# Shaping a nanobody against a bacterial NifU family protein

The surface this nanobody covered on its target, a bacterial NifU family protein, was mostly helical. Two stretches of the chain, far apart in sequence, brought together a patch of valine, leucine, proline and alanine side chains, with charged residues alongside.

Target sequence: MTAPPAPRDEIVRVVKEVLAPLVQADGGELYLVSVDDIGVTLHLAGRFSGCPGNTLARRRVLEPLIASAVPGAYVTMTTGPLVPKGAQRVGV

Starting nanobody (VHH): QLQLVESGGGLVQAGGSLRLSCTASGSVDFMGWFRQGPGKEREFVAVIVIPSGRIYYVDSVKGRFTISRDNAKNTLYLQMNSLKSEDTAVYYCAAFRYDPRYTLYWGKGTRVTVSS

Predicted complex (target, then binder):
């Protein structure tokens, strides 16, 4: 049994394990801009599927998944073709 | 081509229970349940990540819904207890297989109607 995971580590885990696969399956790119124990900033680039509301609804899918991992975490999501400086692409 | 077959939907009174099933035709890296209510966007309900065993639920179903899996049958279950009218929706099974295309597969959905 290791030390209890920090909220930051739980956020990173759900982002890598669930959010990134979902975004990539719809043809998008997910970037981790920043993360700490209180919150996360993510950026979505690339092509969303033709039905973004069905697969990548930010308020119905992506944000609730983060909230499930760390209740109360501050979540900021941005989109666009310009990836913020220093952001790391997540997933494969 | 991965196939997902859902079952278990139906009409139930508020306060009642249903169990949904989803059988995958092959191995998957995660499975989950999403739902789409009348006039609403599809929303996350519950997901299990197969390698780690981690489970995630939307807050509105915590304590009422339980996800579980029969590994031998590649079957995912969603036990839904204390059903409310707002749980009325078409419930979709989803699965992701780690492969070069990273494809998300969807079932055709099973309808759950909760009457008051």
């Amino acid at each position: 049994m290791t030390a209890p995971p920090a909220p930051r580590d739980e956020i990173v885990r759900v982002v890598k394990e669930v959010l990134a696969p979902l975004v990539q399956a719809d043809g998008g790119e997910l970037y981790l801009v920043s993360v700490d124990d209180i919150g996360v900033t993510l950026h979505l680039a690339g092509r969303f599927s033709g039905c973004p509301g069905n697969t990548l609804a930010r308020r119905r899918v992506l944000e609730p998944l983060i909230a499930s991992a760390v209740p109360g975490a501050y979540v900021t999501m941005t989109t666009g073709p310009l990836v913020p400086k220093g952001a790391q692409r997540v997933g494969v | 081509q991965l196939q997902l077959v859902e079952s278990g939907g139906g009409l139930v009174q508020a306060g009642g229970s249903l169990r949904l099933s989803c059988t995958a035709s092959g191995s998957v890296d995660f499975m989950g349940w999403f739902r789409q209510g009348p006039g609403k966007e599809r929303e996350f309900v519950a997901v299990i990540v197969i390698p780690s065993g981690r489970i995630y639920y939307v807050d509105s179903v915590k304590g009422r819904f339980t996800i579980s899996r029969d590994n031998a049958k590649n079957t995912l279950y969603l036990q839904m207890n204390s059903l409310k009218s707002e749980d009325t929706a078409v419930y979709y099974c989803a699965a992701f297989r780690y492969d070069p295309r990273y494809t998300l597969y969807w079932g055709k959905g099973t309808r759950v109607t909760v009457s008051s």

All structures and changes in binding described here were computed, and none was measured. Residues are numbered sequentially along each chain, without an antibody numbering scheme. A script chose the swaps, all in the binder. Each variant was built on and compared with the template, the best design so far, and its swaps were carried forward only if it ranked higher.

1. S52K+R54T changed binder Ser52, which grazed target Glu17, and binder Arg54, which formed a salt bridge with target Glu10 and lay against target Arg13 despite their like charges. The variant was predicted to bind far worse. It had no reliable pose, and although losing the salt bridge was a plausible cause, the new lysine may have contributed.

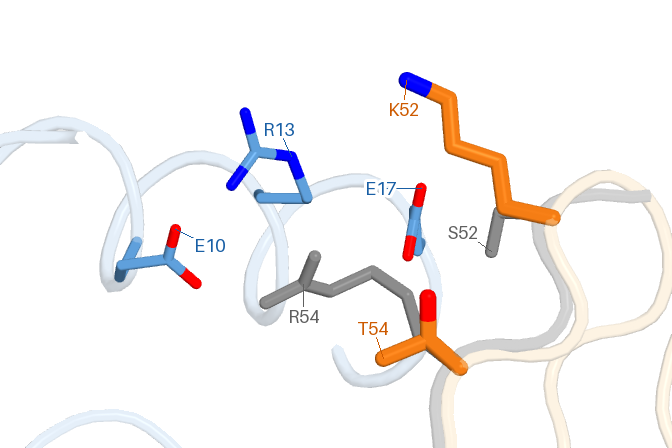
S52K+R54T laid onto the template's pose near target Glu10, Arg13 and Glu17, with old side chains gray, new ones orange and target residues blue. Here and below, any dashes link polar atoms that lie close in one sampled model; the text goes by what most predictions agree on, which may be fewer bonds.

2. R54Y+Y102M replaced the same arginine along with binder Tyr102, which rested on target Gln24. The pair was expected to hurt badly, and no dependable complex emerged. Tyrosine could not have supplied the arginine's positive charge, but the methionine's share of the damage was unknown.

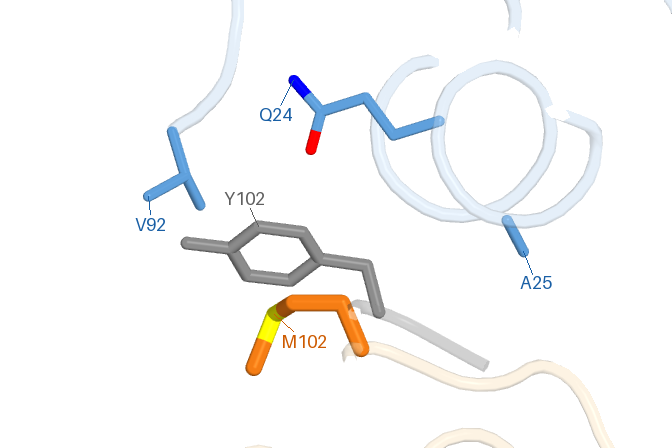
Y102M laid onto the template's pose beside target Gln24, Ala25 and Val92.

3. V47I+Y98F altered binder Val47, in faint contact with target Val18, and binder Tyr98, which had no steady partner. Predicted binding was much worse. The nanobody could not be placed with any certainty, and the old contacts did not explain why adding a carbon and removing a hydroxyl cost so much.

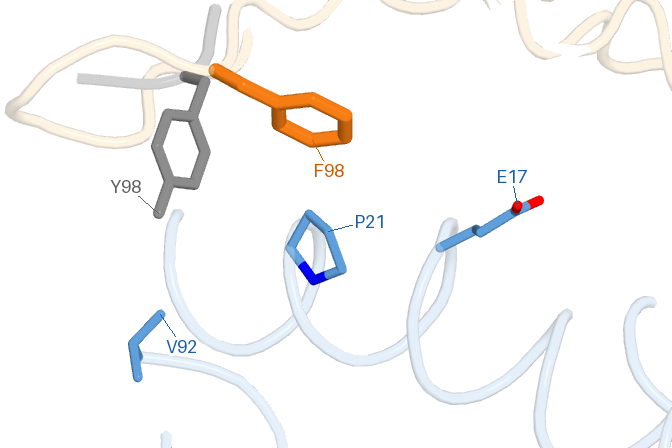
Y98F with target Glu17, Pro21 and Val92.

4. S52R+F96W enlarged binder Ser52, at the fringe of target Glu17, and binder Phe96, which sat on target Pro21 and Ala25. This variant was predicted to bind far worse. It found no convincing pose, perhaps because one or both bulkier side chains crowded the helix.

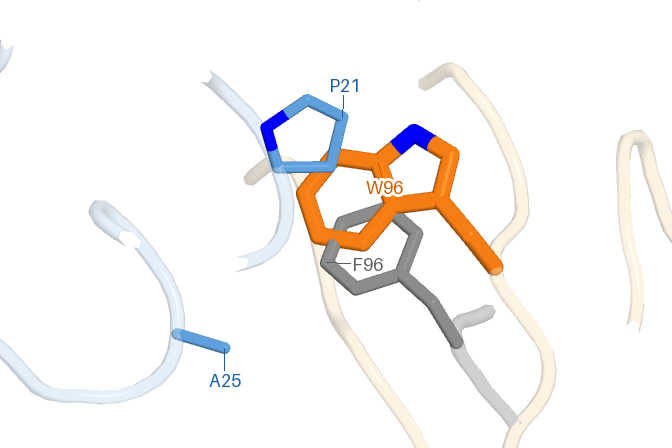
F96W beside target Pro21 and Ala25.

5. P51S replaced binder Pro51, which made no lasting contact with the target. The swap was expected to help, and the variant became the template. Ser51 had no steady partner either, so the benefit was probably indirect: removing proline's backbone constraint may have let neighboring residues settle more comfortably.

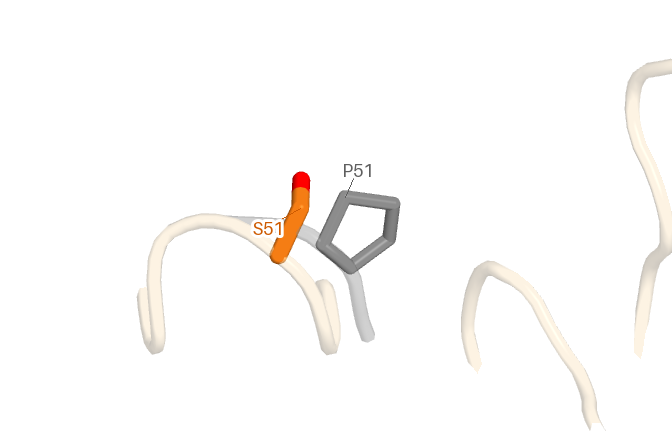
P51S, with no target residue close enough to be drawn.

6. R54L+L104I changed binder Arg54, the partner of target Glu10 and Arg13, and binder Leu104, which touched target Leu22. The result was predicted to bind much worse. Leu54 still leaned on target Arg13 but made no salt bridge, Ile104 met target Ala25 instead of Leu22, and binder Val47 lost its contact with target Val18. Lost charge pairing and shifted packing could both have mattered.

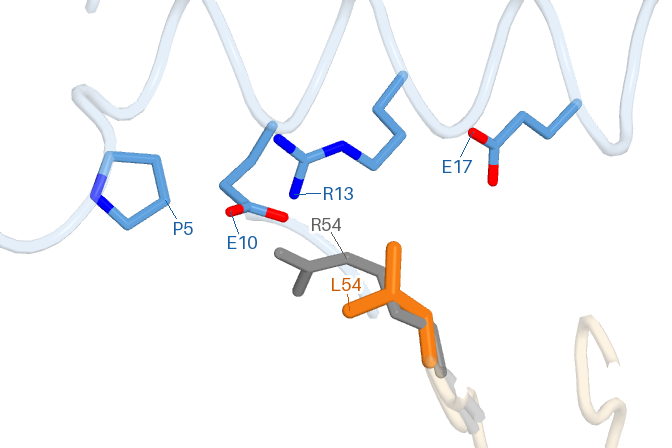
R54L among target Pro5, Glu10, Arg13 and Glu17.

7. Y56V+Y98L removed two aromatic rings. Binder Tyr56 lay across target Val14, Val18, Leu65, Ser68 and Ala69, while binder Tyr98, in this template, touched target Pro21 and hydrogen-bonded to the backbone of target Glu17. The swaps were expected to hurt severely. No trustworthy pose remained, possibly because valine was too short to span both helical stretches and leucine lacked the hydroxyl for that bond.

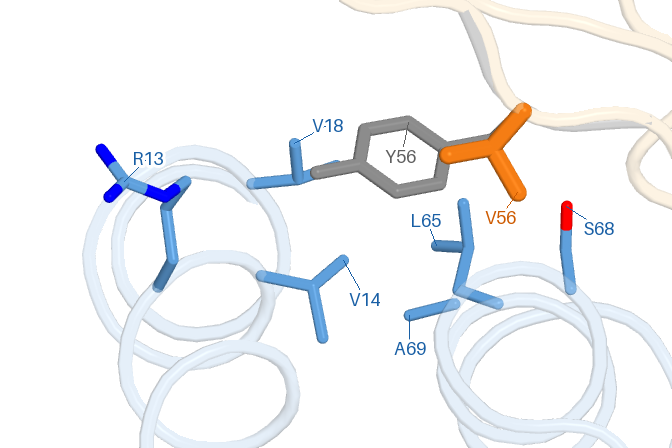
Y56V laid onto the template's pose amid target Arg13, Val14, Val18, Leu65, Ser68 and Ala69.

8. Y102P acted on binder Tyr102, which now touched target Pro21, Gln24 and Gly91 and hydrogen-bonded to that glycine's backbone. The variant was predicted to bind worse. Pro102 kept only target Gln24, and binder Tyr98 came away from target Pro21, suggesting that in this setting proline gave up contacts without compensation.

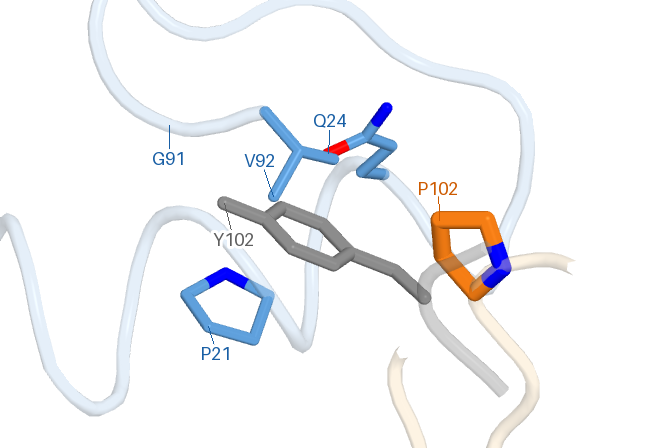
Y102P near target Pro21, Gln24, Gly91 and Val92.

9. Y56L+L104T replaced binder Tyr56, on the patch around target Val14 and Leu65, and binder Leu104, on target Leu22. Binding was predicted to be far worse, with no clear placement of the nanobody. Both swaps reduced the surface available to cover nonpolar target residues, a likely cost that could not be divided between them.

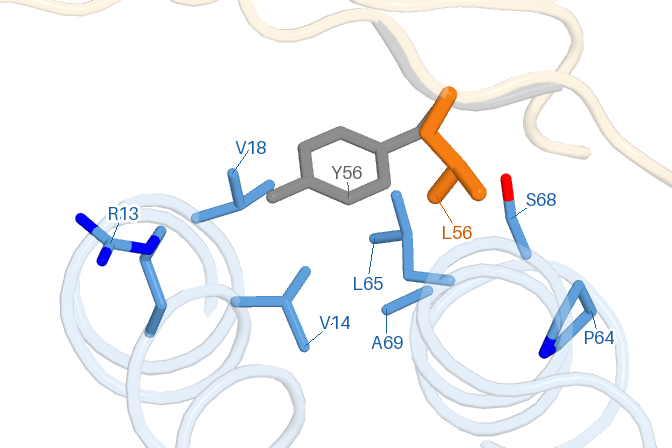
Y56L laid onto the template's pose with target Arg13, Val14, Val18, Pro64, Leu65, Ser68 and Ala69.

10. V49A trimmed binder Val49, which pressed against target Glu17. This single swap was expected to hurt greatly. The modelled complex lost its defined pose, which suggested that valine's methyl groups filled important space against the helix or supported the surrounding binder loop.

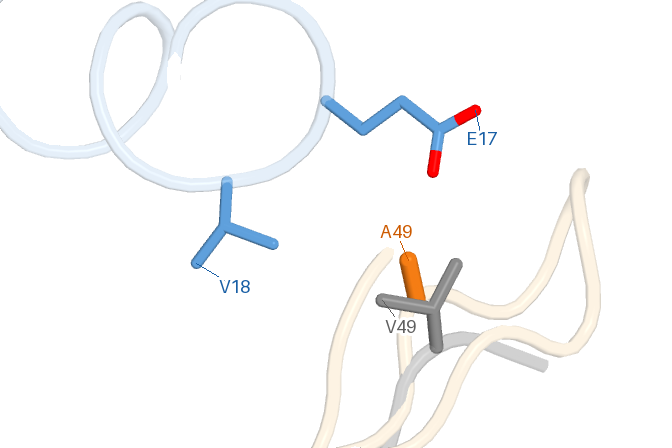
V49A next to target Glu17 and Val18.

11. F30M+Y98I changed binder Phe30, which covered target Val18, Pro21 and Leu22, and binder Tyr98, which engaged target Glu17 and Pro21. The variant was predicted to bind far worse. Met30 kept target Val18 and Leu22, but Ile98 had no steady contact. Binder Phe34, Leu104 and Trp106 picked up target Leu56, while binder Glu43 and Phe44 lost their packing and backbone hydrogen bond, respectively, with target Arg60. The gains apparently did not cover the losses.

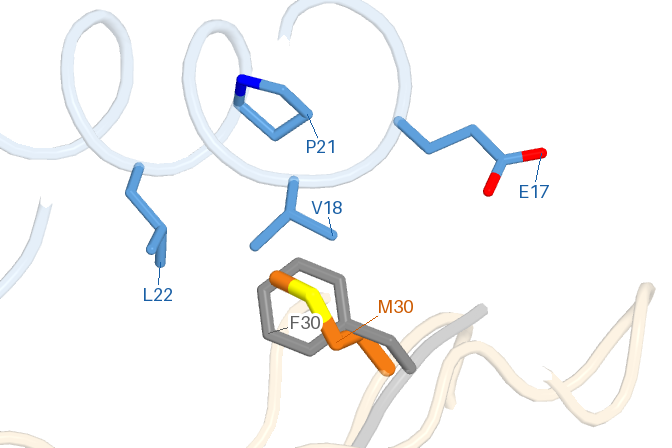
F30M with target Glu17, Val18, Pro21 and Leu22.

12. R54N+Y102A shortened binder Arg54, paired with target Glu10, and binder Tyr102, which reached target Pro21, Gln24 and Gly91. Together they were expected to hurt a great deal. No reliable pose was found, plausibly because asparagine lacked the charge and alanine the reach of the residues they replaced.

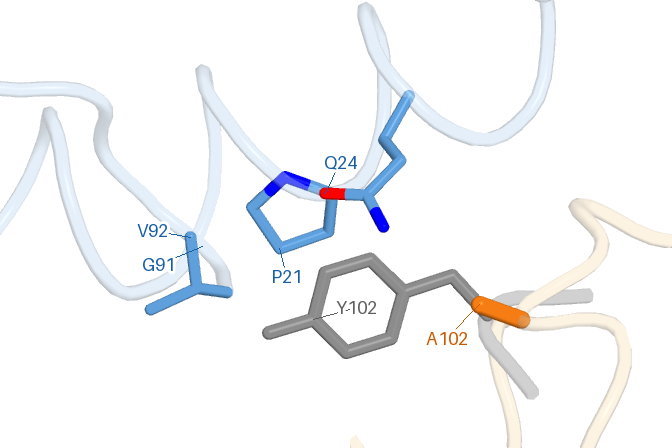
Y102A laid onto the template's pose near target Pro21, Gln24, Gly91 and Val92.

13. Y56D+Y102T exchanged binder Tyr56, which bridged the target's helical stretches, and binder Tyr102, beside target Pro21, Gln24 and Gly91. The prediction was for much worse binding, and the complex had no settled arrangement. Burying aspartate on a largely nonpolar patch was probably costly, though its effect was not isolated.

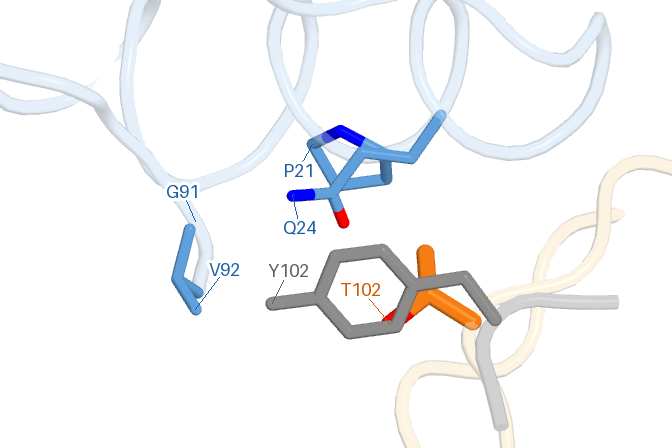
Y102T beside target Pro21, Gln24, Gly91 and Val92.

14. F96E+L104I altered binder Phe96 and Leu104, which rested on target Pro21 and Leu22, respectively. This combination was predicted to bind far worse and gave no credible pose. Glutamate would have faced hydrocarbon with little to offset its charge, and isoleucine's different branching may have added to the problem.

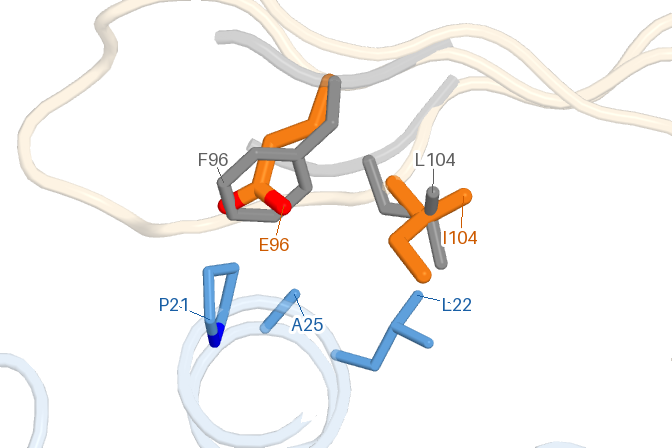
F96E+L104I laid onto the template's pose with target Pro21, Leu22 and Ala25.

15. F30L+F96I put aliphatic side chains in place of binder Phe30, on target Val18, Pro21 and Leu22, and binder Phe96, on target Pro21. The variant was predicted to bind better and took over as the template. Leu30 touched only target Val18, while Ile96 covered target Pro21 and Leu22. Binder Tyr102 gained target Ala25, and binder Leu104 left target Leu22. The smaller pair may have shared the helix surface more neatly than the rings had.

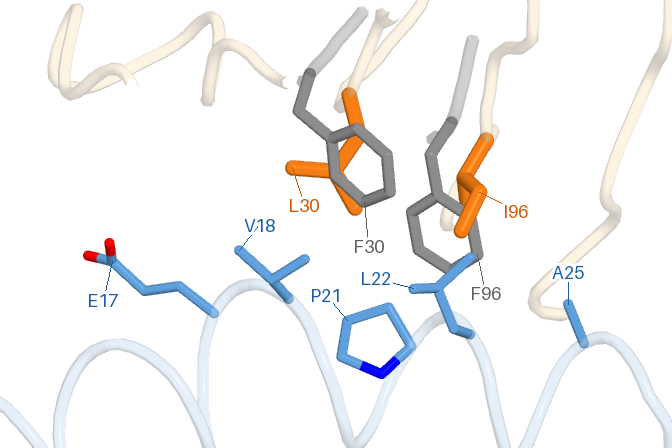
F30L+F96I along target Glu17, Val18, Pro21, Leu22 and Ala25.

16. L30F restored the ring at binder Leu30, which touched target Val18, while leaving binder Ile96 in place. It was expected to hurt sharply. Phe30 reached only the same valine. Binder Tyr56 gained a hydrogen bond to target Glu17 and binder Ile96 gained target Ala25, but binder Tyr98 lost target Pro21. Leucine seemed the better fit alongside Ile96, though the contacts did not explain the size of the drop.

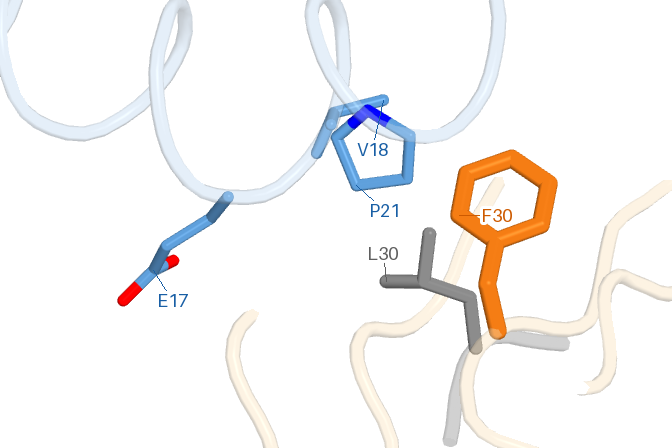
L30F near target Glu17, Val18 and Pro21.

17. I96F made the other reversal, at binder Ile96 on target Pro21 and Leu22. Predicted binding was worse. Phe96 touched target Pro21 and Ala25, leaving target Leu22 to binder Leu104, so isoleucine may have suited that leucine better. With the previous variant, this indicated that both binder Leu30 and Ile96 contributed to the template.

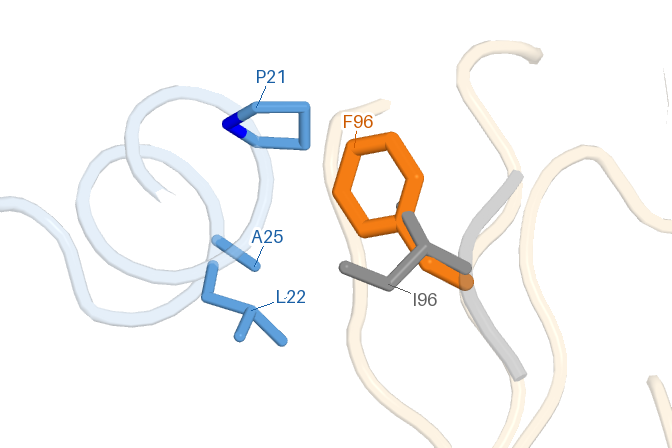
I96F with target Pro21, Leu22 and Ala25.

18. Y102P+T103I changed binder Tyr102, then on target Pro21, Gln24, Ala25 and Gly91, and binder Thr103, which brushed target Ala25. The pair was expected to help and was carried into the template. Pro102 kept target Pro21 and Gln24, while Ile103 still only skimmed target Ala25. Farther away, binder Phe34 moved from target Val61 to Leu56. Target Arg58 gained a salt bridge with binder Glu41 and a hydrogen bond with the backbone of binder Arg42, as binder Glu43 and Phe44 released target Arg60. A reshaped loop may have reseated the nanobody. Since Y102P alone had been expected to hurt an earlier template, the difference could have come from Ile103, the intervening swaps or their combination.

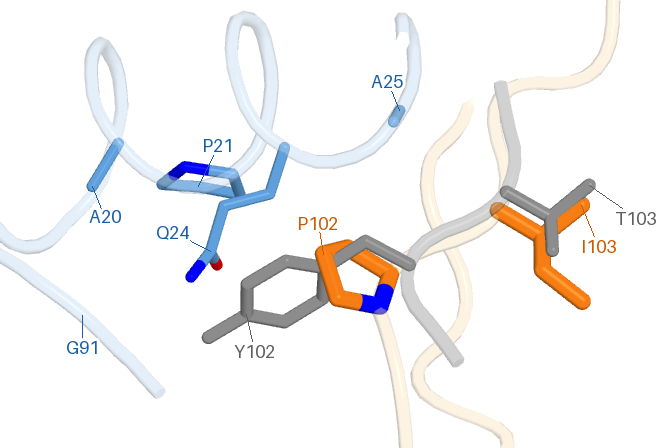
Y102P+T103I beside target Ala20, Pro21, Gln24, Ala25 and Gly91.

19. R54E reversed the charge of binder Arg54, still paired with target Glu10 and lying against target Arg13. The variant was predicted to bind far worse. The pose changed, and Glu54 had no stable target contact. Any attraction to target Arg13 apparently failed to make up for trading a salt bridge for likely repulsion from target Glu10.

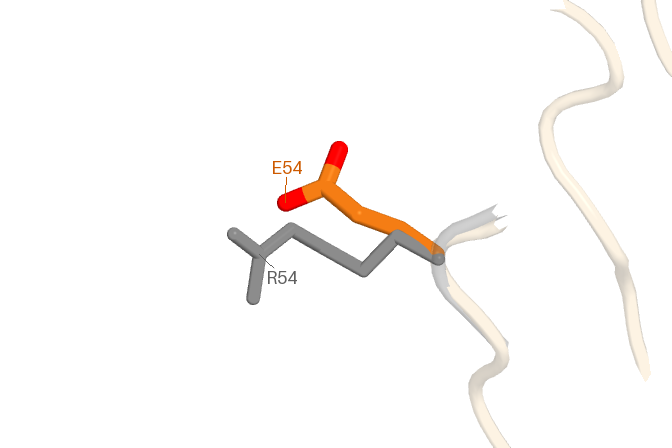
R54E with the old binder laid onto the new pose and no target residue close enough to be drawn.

The best design overall was variant 18, carrying F30L+P51S+F96I+Y102P+T103I. It was predicted to bind far better than the start, and its interface was modelled with confidence.

Final sequence: QLQLVESGGGLVQAGGSLRLSCTASGSVDLMGWFRQGPGKEREFVAVIVISSGRIYYVDSVKGRFTISRDNAKNTLYLQMNSLKSEDTAVYYCAAIRYDPRPILYWGKGTRVTVSS

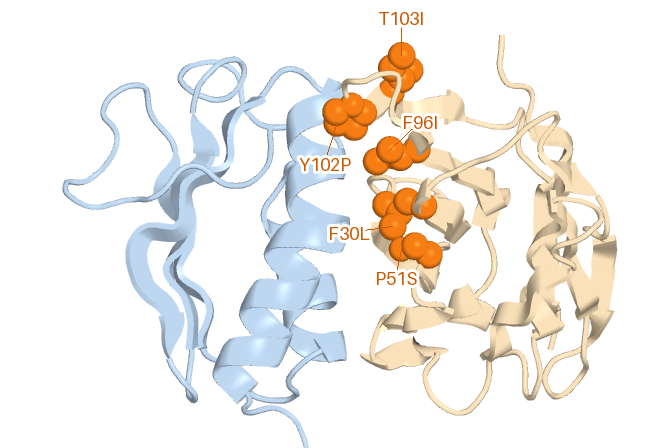
The whole final complex, with the target pale blue, the binder pale orange and the side chains that differ from the start as orange spheres.

The predictions favored a binder with closely fitted nonpolar side chains along the target's helices. Binder Tyr56 spread its ring over target Val14, Val18, Ser68 and Ala69, while binder Val47 and Val49 met target Val18 and Glu17, respectively. Medium aliphatic side chains ranked above phenylalanine at binder positions 30 and 96, with leucine on target Val18 and isoleucine on target Pro21 and Leu22. Serine was preferred to proline at binder position 51, and Pro102 was favored only in the later setting, together with Ile103.

Around that core, the predictions favored a positive Arg54 on the binder opposite target Glu10. The final model also placed binder Phe34, Leu104 and Trp106 on target Leu56, binder Phe44 on target Pro64 and Leu65, and binder Glu41 against target Arg58, although none of these was tested alone.

The clearest things to avoid, by these predictions, were reversing the charge at binder position 54, shrinking Val49 and returning a ring to position 30 alongside Ile96. Every variant that replaced binder Tyr56, Tyr98 or Leu104 also ranked far lower, as did those that put an acid at position 56 or 96, but each carried a second swap, so those warnings were less certain.